# Fitting a helix and a strand to a Myxococcia protein

One isoleucine on the target does two jobs. Its backbone offers a hydrogen bond to an incoming strand, while its side chain provides an oily surface for a helix to rest on. It belongs to an organic solvent tolerance-like N-terminal domain-containing protein from Myxococcia, approached here with an 80-residue minibinder.

Target sequence: MRACWAMFAGVWALASTAASTAQEKKLPKQPVEIRAERLRVEQKERRAVFEEAVEARQGTLTVRCRRLEVSYAGEKDRRARAGEILLMQFSGEVEIEQGERRGHCQQASYDRPAGILVCTGDPWVTEGPNRIAGERIEYLLEAGEVRVQRPRAVIRVEDTAPSHPEGKRP

Starting binder: PEIPDAIEDIFVVIEIVIQLLKKLKNKNKKKERNIEDMPFDAELRPDGGKRRARLRVDGDTFIVVENDDGEFEIEPQPDD

Backbone model:
């Protein structure tokens, strides 16, 4: 069938019937690049898996991990339109860098409907000379709020600013 | 504050990739390819007030453009 576009449009309409409802468009300010050595889509499970050297970049932001699992909505899902990403699960030395901000954990999950990013497995976040670590770090994207379970904060008394994210403990 | 915007831009790229790969799996293959376990990269950028993505899967390049309805369509390749 030469109508690949009609077939795509038909598949889009069938798979994303609710996706044509009013959605806000944003233009990215800078190009976004994502790569991985392996990618597969498991349609029955509604999951995509990116494995090995997973890297995403935009401007000064870099996110790296060994594995990213993405769960997306099906047509029966009431919480979202079909095809919308619901959950992202990062694992294997998750690293986030942007300017003076750095974060690390062994596992991270992002619940998109809730807007909550959770890092576990020896999580820490630094910004300049300041470091926060604990058992679990939650970042509530909409509120811009960070919550830390069993926190171990390093607060600098003097500005002896190491230029990288190695934390000091008092 | 910049991290929330970047996360949403990354989501858009991942959604486009997932939809492209679903379409490639669903059509009759004109050549035998294992889309699984293949090298992957993608770039999303603004282009003339719309969003445009370049996806590279196993050496094949796909251009995906946002239409007037805000949906992404694969541009036909000029080579037949």
């Amino acid at each position: 069938m030469r109508a690949c576009w009609a077939m795509f449009a038909g598949v889009w309409a069938l798979a994303s019937t609710a996706a044509s409802t009013a959605q806000e468009k944003k233009l990215p300010k800078q190009p976004v690049e994502i790569r991985a050595e392996r990618l597969r889509v498991e349609q029955k499970e509604r999951r995509a898996v990116f494995e090995e050297a997973v890297e995403a970049r935009q401007g000064t932001l870099t996110v790296r991990c060994r594995r990213l699992e993405v769960s997306y909505a099906g047509e029966k899902d009431r919480r979202a339109r079909a095809g919308e990403i619901l959950l992202m699960q990062f694992s294997g030395e998750v690293e986030i860098e942007q300017g003076e901000r750095r974060g690390h954990c062994q596992q991270a999950s992002y619940d998109r409907p809730a807007g909550i990013l959770v890092c576990t497995g020896d999580p820490w976040v630094t910004e300049g000379p300041n470091r926060i670590a604990g058992e679990r770090i939650e970042y509530l994207l909409e509120a811009g709020e960070v919550r830390v379970q069993r926190p171990r904060a390093v607060i600098r008394v003097e500005d002896t600013a190491p230029s990288h994210p190695e934390g000091k403990r008092p | 504050p910049e991290i929330p915007d970047a996360i949403e831009d990354i989501f858009v790229v991942i959604e486009i990739v997932i939809q492209l790969l679903k379409k490639l799996k669903n059509k009759n293959k004109k050549k035998e390819r294992n889309i699984e376990d293949m090298p992957f990269d993608a770039e999303l950028r603004p282009d003339g007030g719309k969003r445009r993505a370049r996806l590279r899967v196993d050496g094949d390049t796909f251009i995906v453009v946002e239409n007037d309805d805000g949906e992404f369509e694969i541009e036909p390749q000029p080579d037949d």

That isoleucine is Ile34. In the starting design, the binder's first helix lay across it and its hydrophobic neighbors, while the binder's first strand paired with the target's backbone at Val32, Ile34 and Ala36.

Every structure here was generated by a model, and every effect on binding was predicted from those structures rather than measured. Each step changed one or two binder residues in the baseline, meaning the best design up to that point.

## Step 1: Ala42 to His

Ala42, in the binder's first strand, made a backbone hydrogen bond with the target's Ile34. Histidine here was predicted to bind worse, and the baseline stayed. The variant had no reliable modelled pose, but a ring may be hard to accommodate where the two backbones meet.

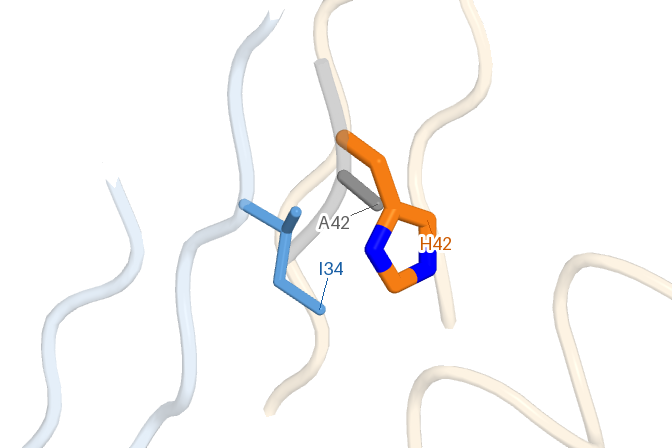
Ala42 to His beside the target's Ile34, with the old side chain gray, the new one orange and target residues blue. These views use one predicted model apiece and draw its polar contacts as dashes; the text goes by what most predictions agree on, which may be fewer bonds.

## Step 2: Asp9 to Ile and Pro76 to Phe

Asp9, on the binder's helix, touched the target's Pro28 and Val32 and hydrogen-bonded to its Gln58. Pro76 sat in a loop without lasting target contact. The pair was expected to reduce affinity and was dropped. No dependable pose emerged. Isoleucine cannot make aspartate's side-chain hydrogen bond, though the loop change could also have been responsible.

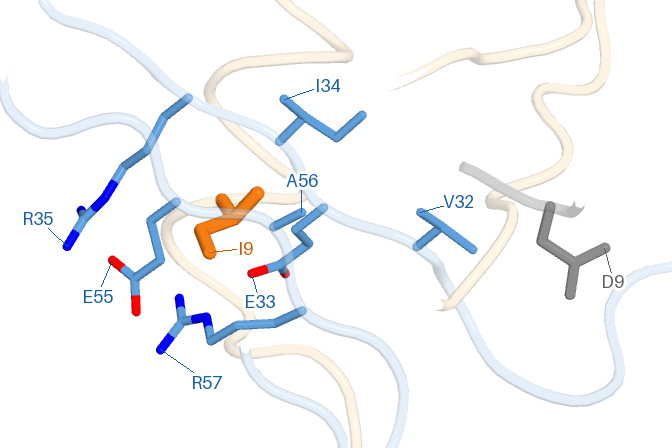
Asp9 to Ile, overlaid on the earlier design's pose, near target residues including Val32, Ile34 and Ala56.

## Step 3: Ile74 to Gln

Ile74, in the binder's fourth strand, had no consistent contact with the target. Glutamine was predicted to be neutral and was not adopted. That would suit a position outside the interface, although the variant's pose was too uncertain to confirm it.

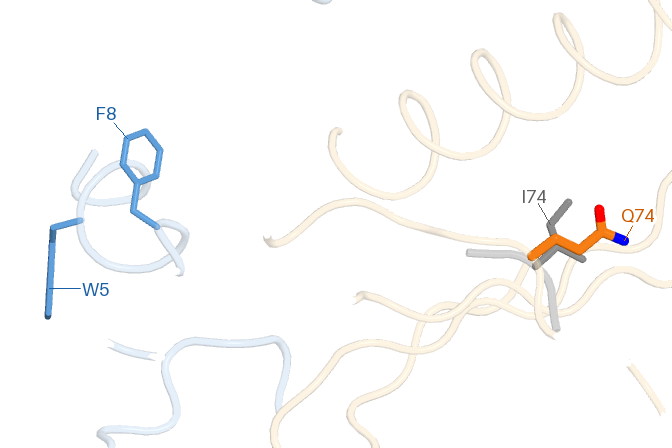
Ile74 to Gln, drawn with the target's Trp5 and Phe8.

## Step 4: Ala42 to Arg

The binder's alanine opposite target Ile34 now became a long, positively charged residue. This was expected to hurt, so alanine remained. The complex again could not be modelled with confidence. Since histidine had fared similarly, size seemed a likelier problem than charge alone.

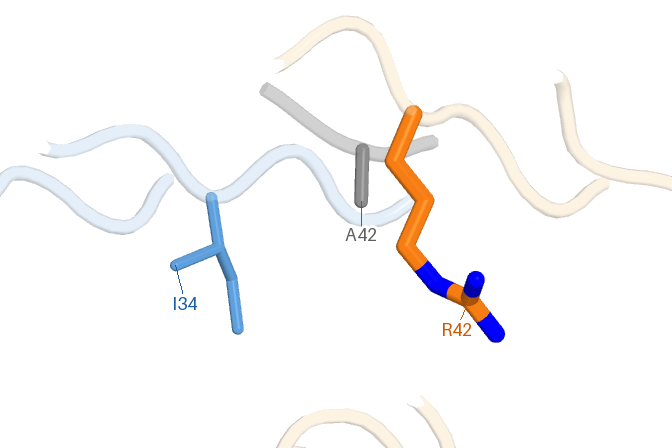
Ala42 to Arg, overlaid on the earlier design's pose, beside the target's Ile34.

## Step 5: Ala42 to Leu and Glu75 to Phe

Leucine replaced the same backbone-paired alanine, while phenylalanine replaced Glu75, a binder loop residue with no stable target contact. The variant was predicted to bind worse and was set aside, with no trustworthy pose to inspect. The second change clouded the cause, but the result fitted a preference for something small at position 42.

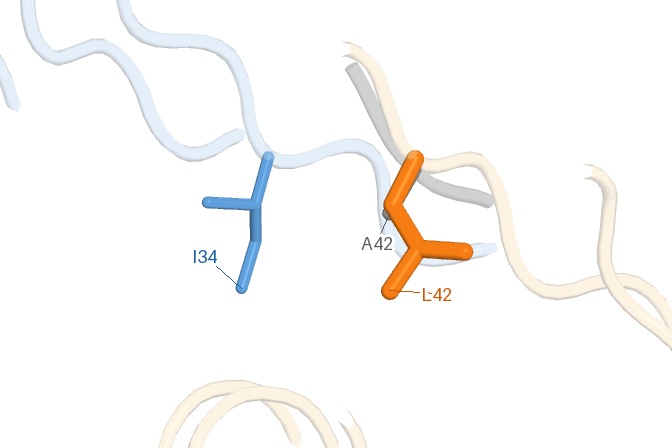
Ala42 to Leu next to the target's Ile34.

## Step 6: Phe40 to Val and Arg51 to Ala

Phe40, in the binder's first strand, lay against the target's Ile34, Arg35, Leu39 and Phe50 and shared a backbone hydrogen bond with Ala36. Arg51, in the second strand, touched the target's Leu27 and Pro28 and hydrogen-bonded to the backbone of Lys26.

The modelled interaction got stronger, and both changes entered the baseline. Val40 kept the backbone bond and nestled against the target's Ala36, Leu39 and Phe50, while Ala51 only grazed Leu27. The binder's Asp41 gained a salt bridge to target Arg35. Valine favors strands and may have seated this one better, but neither change was tested alone.

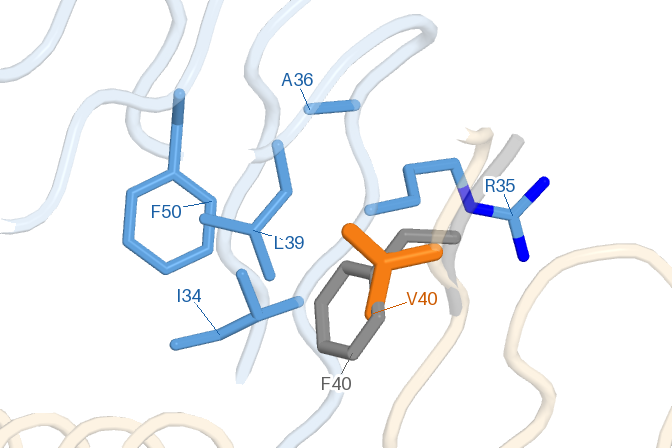
Phe40 to Val among the target's Ile34, Arg35, Ala36, Leu39 and Phe50.

## Step 7: Lys22 to Gln and Met38 to Phe

Lys22, on the binder's helix, rested on the target's Val41 and Gln43. Met38, in the loop before the first strand, made a backbone hydrogen bond with target Leu39.

Together the changes were expected to enhance affinity, and both were kept. Phe38 preserved the backbone bond and added packing against Leu39, while Gln22 lightly brushed the target's Gln43 and Tyr72. Covering a leucine with an aromatic ring is a plausible gain, though the glutamine may have contributed.

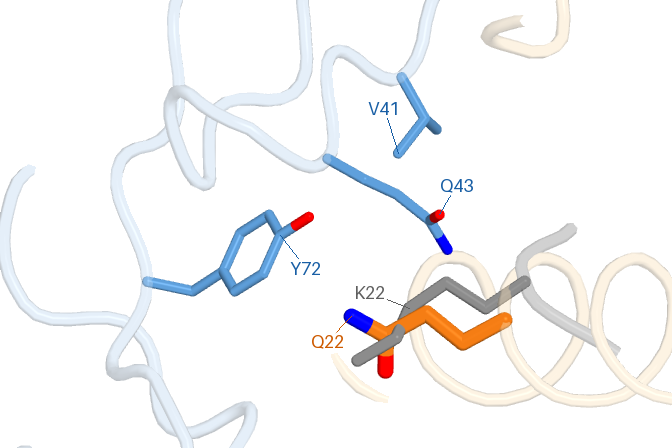
Lys22 to Gln near the target's Val41, Gln43 and Tyr72.

## Step 8: Ile14 to Phe

The binder's Ile14 sat at the center of the helix's hydrophobic face, against the target's Ile34, Phe50, Val70, Ile85 and Met88. Phenylalanine was predicted to be deleterious and was discarded. The ring reached target Leu68 but gave up Val70 and Ile85, and the binder's Pro1 lost a backbone hydrogen bond to target Gln98. The extra bulk probably nudged the helix out of place.

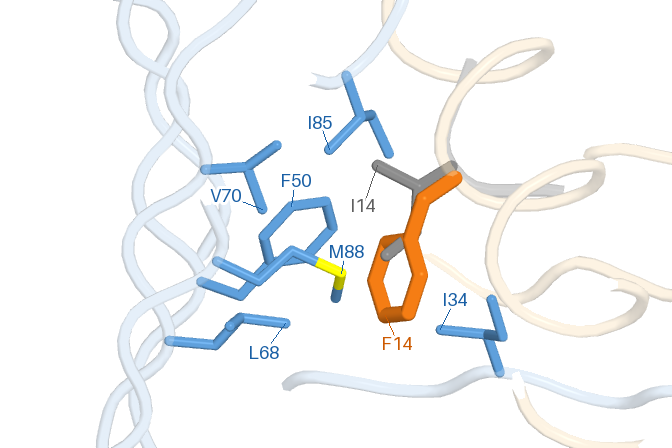
Ile14 to Phe amid the target's Ile34, Phe50, Leu68, Val70, Ile85 and Met88.

## Step 9: Val40 to Tyr and Leu44 to Val

Both positions lay in the binder's pairing strand. Val40 bonded to the backbone of target Ala36 and touched Leu39 and Phe50, while Leu44 bonded to the backbone of target Val32 and packed against that residue and Pro28.

This variant was predicted to bind far worse and went no further. It yielded no convincing pose. Phenylalanine had fitted at position 40 originally, so a ring alone was an incomplete explanation. Tyrosine's hydroxyl, the shorter residue at 44, or both may have been at fault.

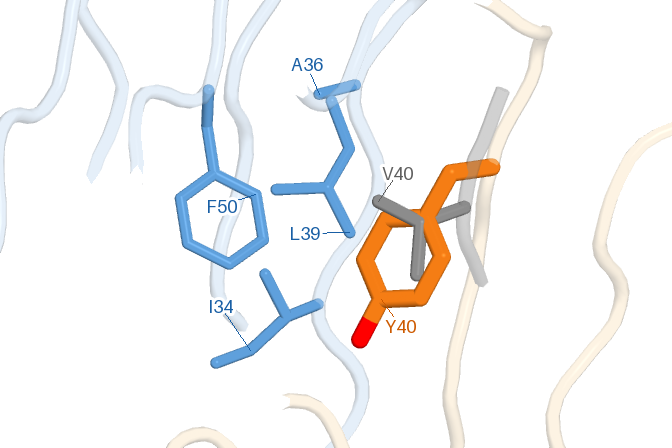
Val40 to Tyr with the target's Ile34, Ala36, Leu39 and Phe50.

## Step 10: Phe38 to Ile and Pro39 to Glu

In the binder's loop, Phe38 packed on and bonded to target Leu39, and Pro39 leaned on target Glu37. The modelled interaction got weaker, leaving the baseline as it was. Ile38 held the backbone bond but lost the packing, and Glu39 made only glancing contact with the target's Ala36 and Glu37. Losing the ring, loosening the loop and placing one acid near another were all possible costs.

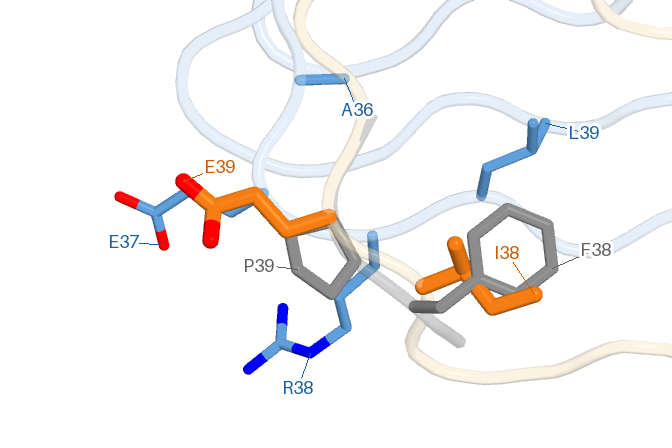
Phe38 to Ile and Pro39 to Glu along the target's Ala36, Glu37, Arg38 and Leu39.

## Step 11: Arg33 to Asp

Arg33, in the binder's long loop, had no persistent target contact. Reversing its charge was predicted to be beneficial, and aspartate joined the baseline. Asp33 only skimmed target Gln43, while the binder's Ile35 gained packing there and its Leu21 and Lys25 lost contacts. These shifts did not clearly explain the result, but an acid may better suit a stretch of target carrying Arg40 and Lys44.

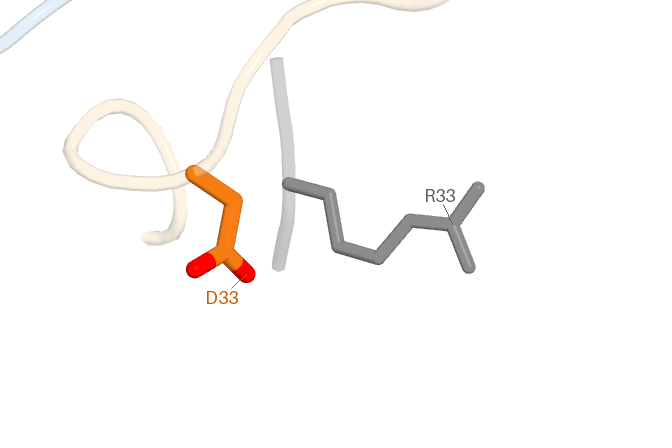
Arg33 to Asp, with no target residue near enough to be drawn.

## Step 12: Phe38 to Glu and Pro46 to Ile

The binder's Phe38 covered target Leu39, and Pro46, in the first strand, touched target Pro28. The pair was expected to reduce affinity sharply and was not kept. Glu38 retained only the backbone bond, while Ile46 reached both Leu27 and Pro28 on the target. As in step 10, uncovering Leu39 may have been costly, although removing the proline could also have disturbed the strand.

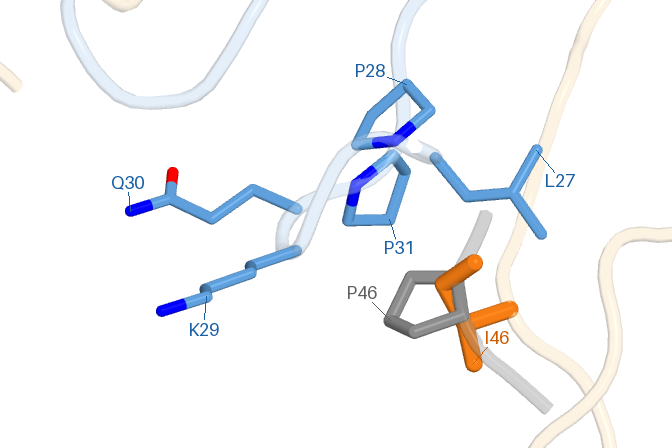
Pro46 to Ile beside the target's loop from Leu27 to Pro31.

## Step 13: Lys50 to Tyr and Phe72 to Gln

Lys50, in the binder's second strand, made faint contact with target Leu27. Phe72, in the fourth strand, had no regular contact. These changes were expected to hurt badly and were abandoned. With no reliable pose, the contacts offered no explanation. One possibility is that Phe72 supported the binder's own fold.

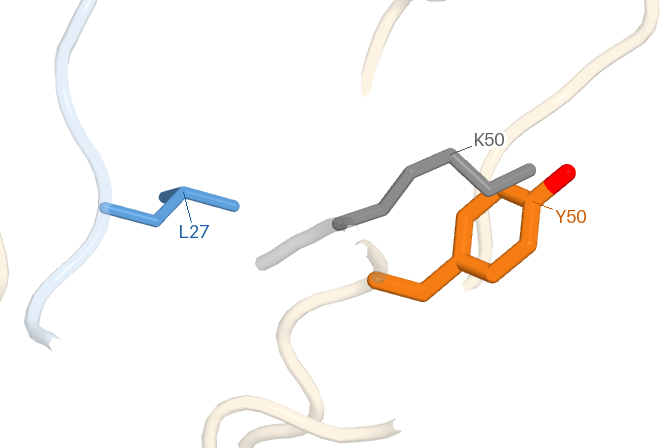
Lys50 to Tyr near the target's Leu27.

## Step 14: Ile10 to Leu

In the baseline, Ile10 on the binder's helix packed against target Ala56. Leucine was expected to help and was carried forward. It kept that contact and also reached the target's Ile34 and Met88. The two side chains are the same size, but leucine branches farther from the backbone, which probably let it fill this hydrophobic patch more snugly.

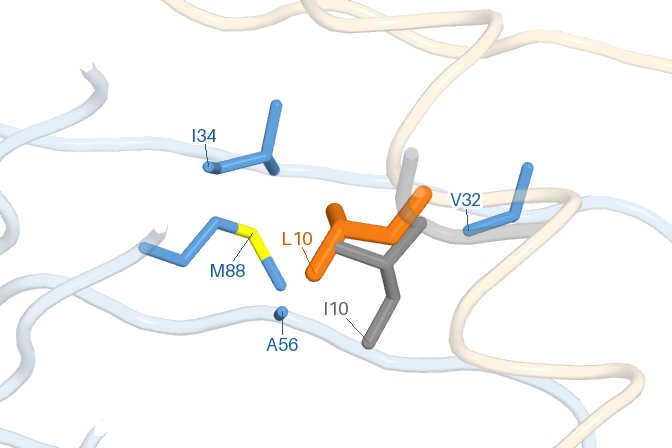
Ile10 to Leu among the target's Val32, Ile34, Ala56 and Met88.

## Step 15: Pro4 to Arg and Asp41 to Glu

Pro4, at the start of the binder's helix, touched target Leu141. Asp41, in the pairing strand, lay against target Arg35 and near the like-charged Glu33.

The combination was predicted to be deleterious, so neither change stayed. Both new residues kept the packing partners, and the close approach to Glu33 disappeared. However, the binder's Pro1 lost its bond to target Gln98, and its Ile3 came off target Leu61. The helix tip may have shifted, though the two effects could not be separated.

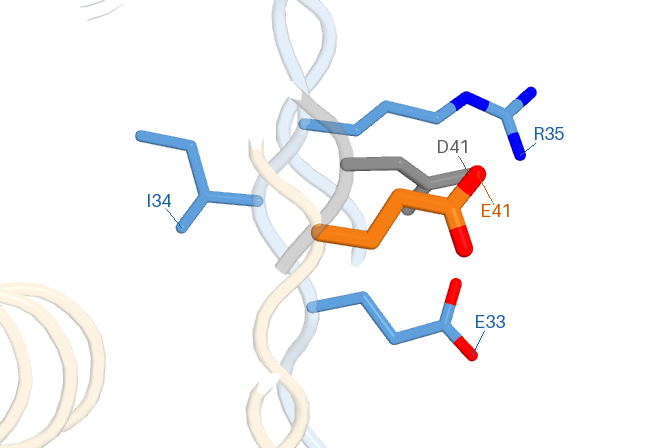
Asp41 to Glu opposite the target's Glu33, Ile34 and Arg35.

## Step 16: Leu10 to Tyr

The binder's Leu10 lay against the target's Ile34, Ala56 and Met88. With tyrosine, the modelled interaction got weaker, and leucine was retained. Tyr10 picked up target Val32 but lost Met88, while the binder's Leu44 stopped packing on Val32. The large ring probably crowded the seam between helix and strand.

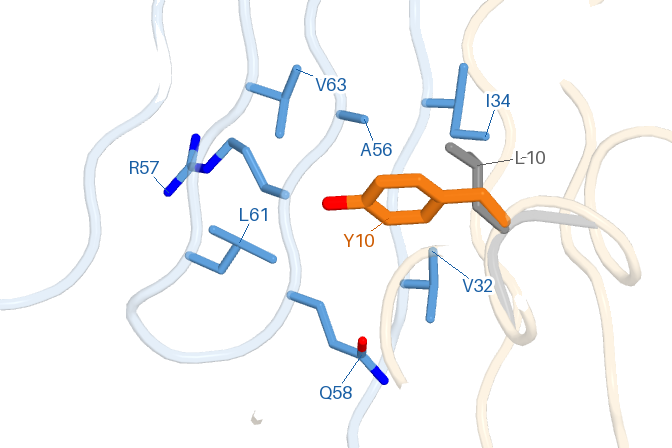
Leu10 to Tyr with target residues including Val32, Ile34, Ala56 and Gln58.

## Step 17: Ala51 to Phe

Ala51, in the binder's second strand, scarcely reached target Leu27. Phenylalanine was predicted to leave binding about unchanged, and the baseline kept alanine. The ring spread across the target's Lys25, Lys26, Leu27 and Pro28, and the binder's Asp5 gained a salt bridge to Lys26. This target loop may be too mobile or exposed to reward extra contact.

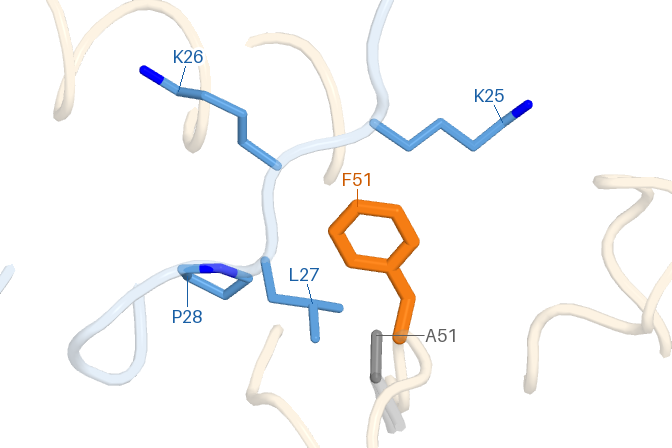
Ala51 to Phe against the target's Lys25, Lys26, Leu27 and Pro28.

## Step 18: Asp9 to Phe and Arg45 to Phe

The binder's Asp9 hydrogen-bonded to target Gln58 and touched Pro28 and Val32, while Arg45, in the pairing strand, rested on target Pro31. The double change was predicted to bind worse and was left behind. Phe45 still touched Pro31. Phe9 lay along the target's Lys26, Leu27, Pro28 and Val32 but lost Gln58. As in step 2, the missing hydrogen bond was a suspect, though not an isolated one.

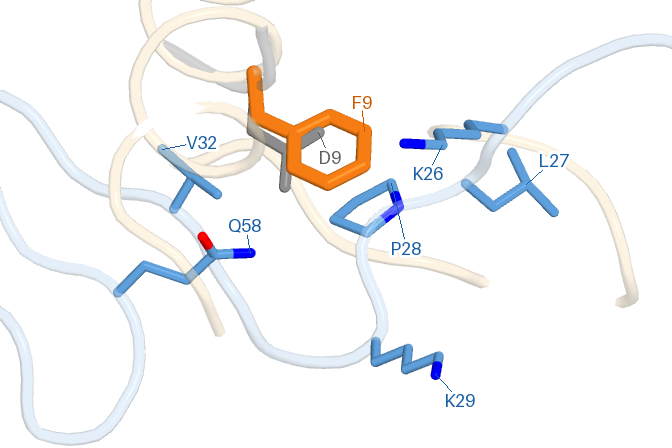
Asp9 to Phe near the target's Lys26 to Lys29, Val32 and Gln58.

## What this target wants

The best design came from step 14. It carried Leu10, Gln22, Asp33, Phe38, Val40 and Ala51, had a confidently modelled interface, and was predicted to bind far better than the start.

Final binder: PEIPDAIEDLFVVIEIVIQLLQKLKNKNKKKEDNIEDFPVDAELRPDGGKARARLRVDGDTFIVVENDDGEFEIEPQPDD

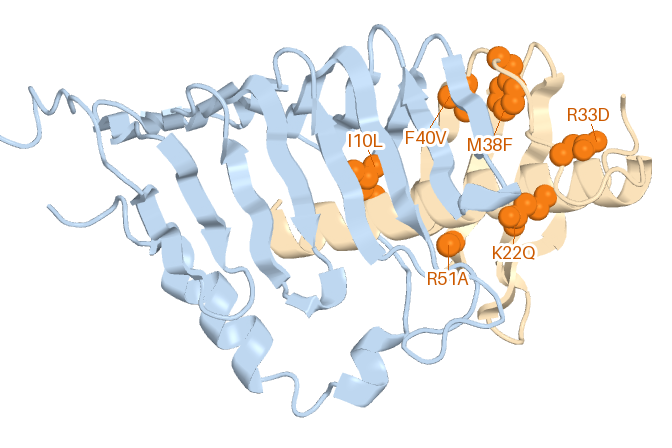
The final complex, with the target pale blue, the binder pale orange and side chains that differ from the start shown as orange spheres.

The predictions favor a binder that pairs backbones along the target's edge, with binder positions 35, 38, 40, 42 and 44 meeting target Val41, Leu39, Ala36, Ile34 and Val32. Position 42 did best as a small alanine. Val40, Leu44 and an aromatic Phe38 over target Leu39 were the favored companions, though these were only tested in paired changes.

On the helix, the predictions favor medium-sized aliphatic side chains around target Ile34: leucine at 10 and isoleucine at 14. The binder's Ile7, Phe11, Ile18 and Leu21 extended this hydrophobic face but were never varied.

At the rim, the favored design used acids. Its Asp9 bonded to target Gln58, Glu8 and Glu15 met target Arg112, and Asp37 met target Arg40. Aspartate was also preferred to arginine at binder position 33.

The predictions argue against bulk at binder position 42 and aromatic rings at 10 or 14 and, less firmly, against giving up Asp9 or Phe38. They offer little reason to add a ring at 51, where extra contact with the target's loop brought no expected gain in affinity.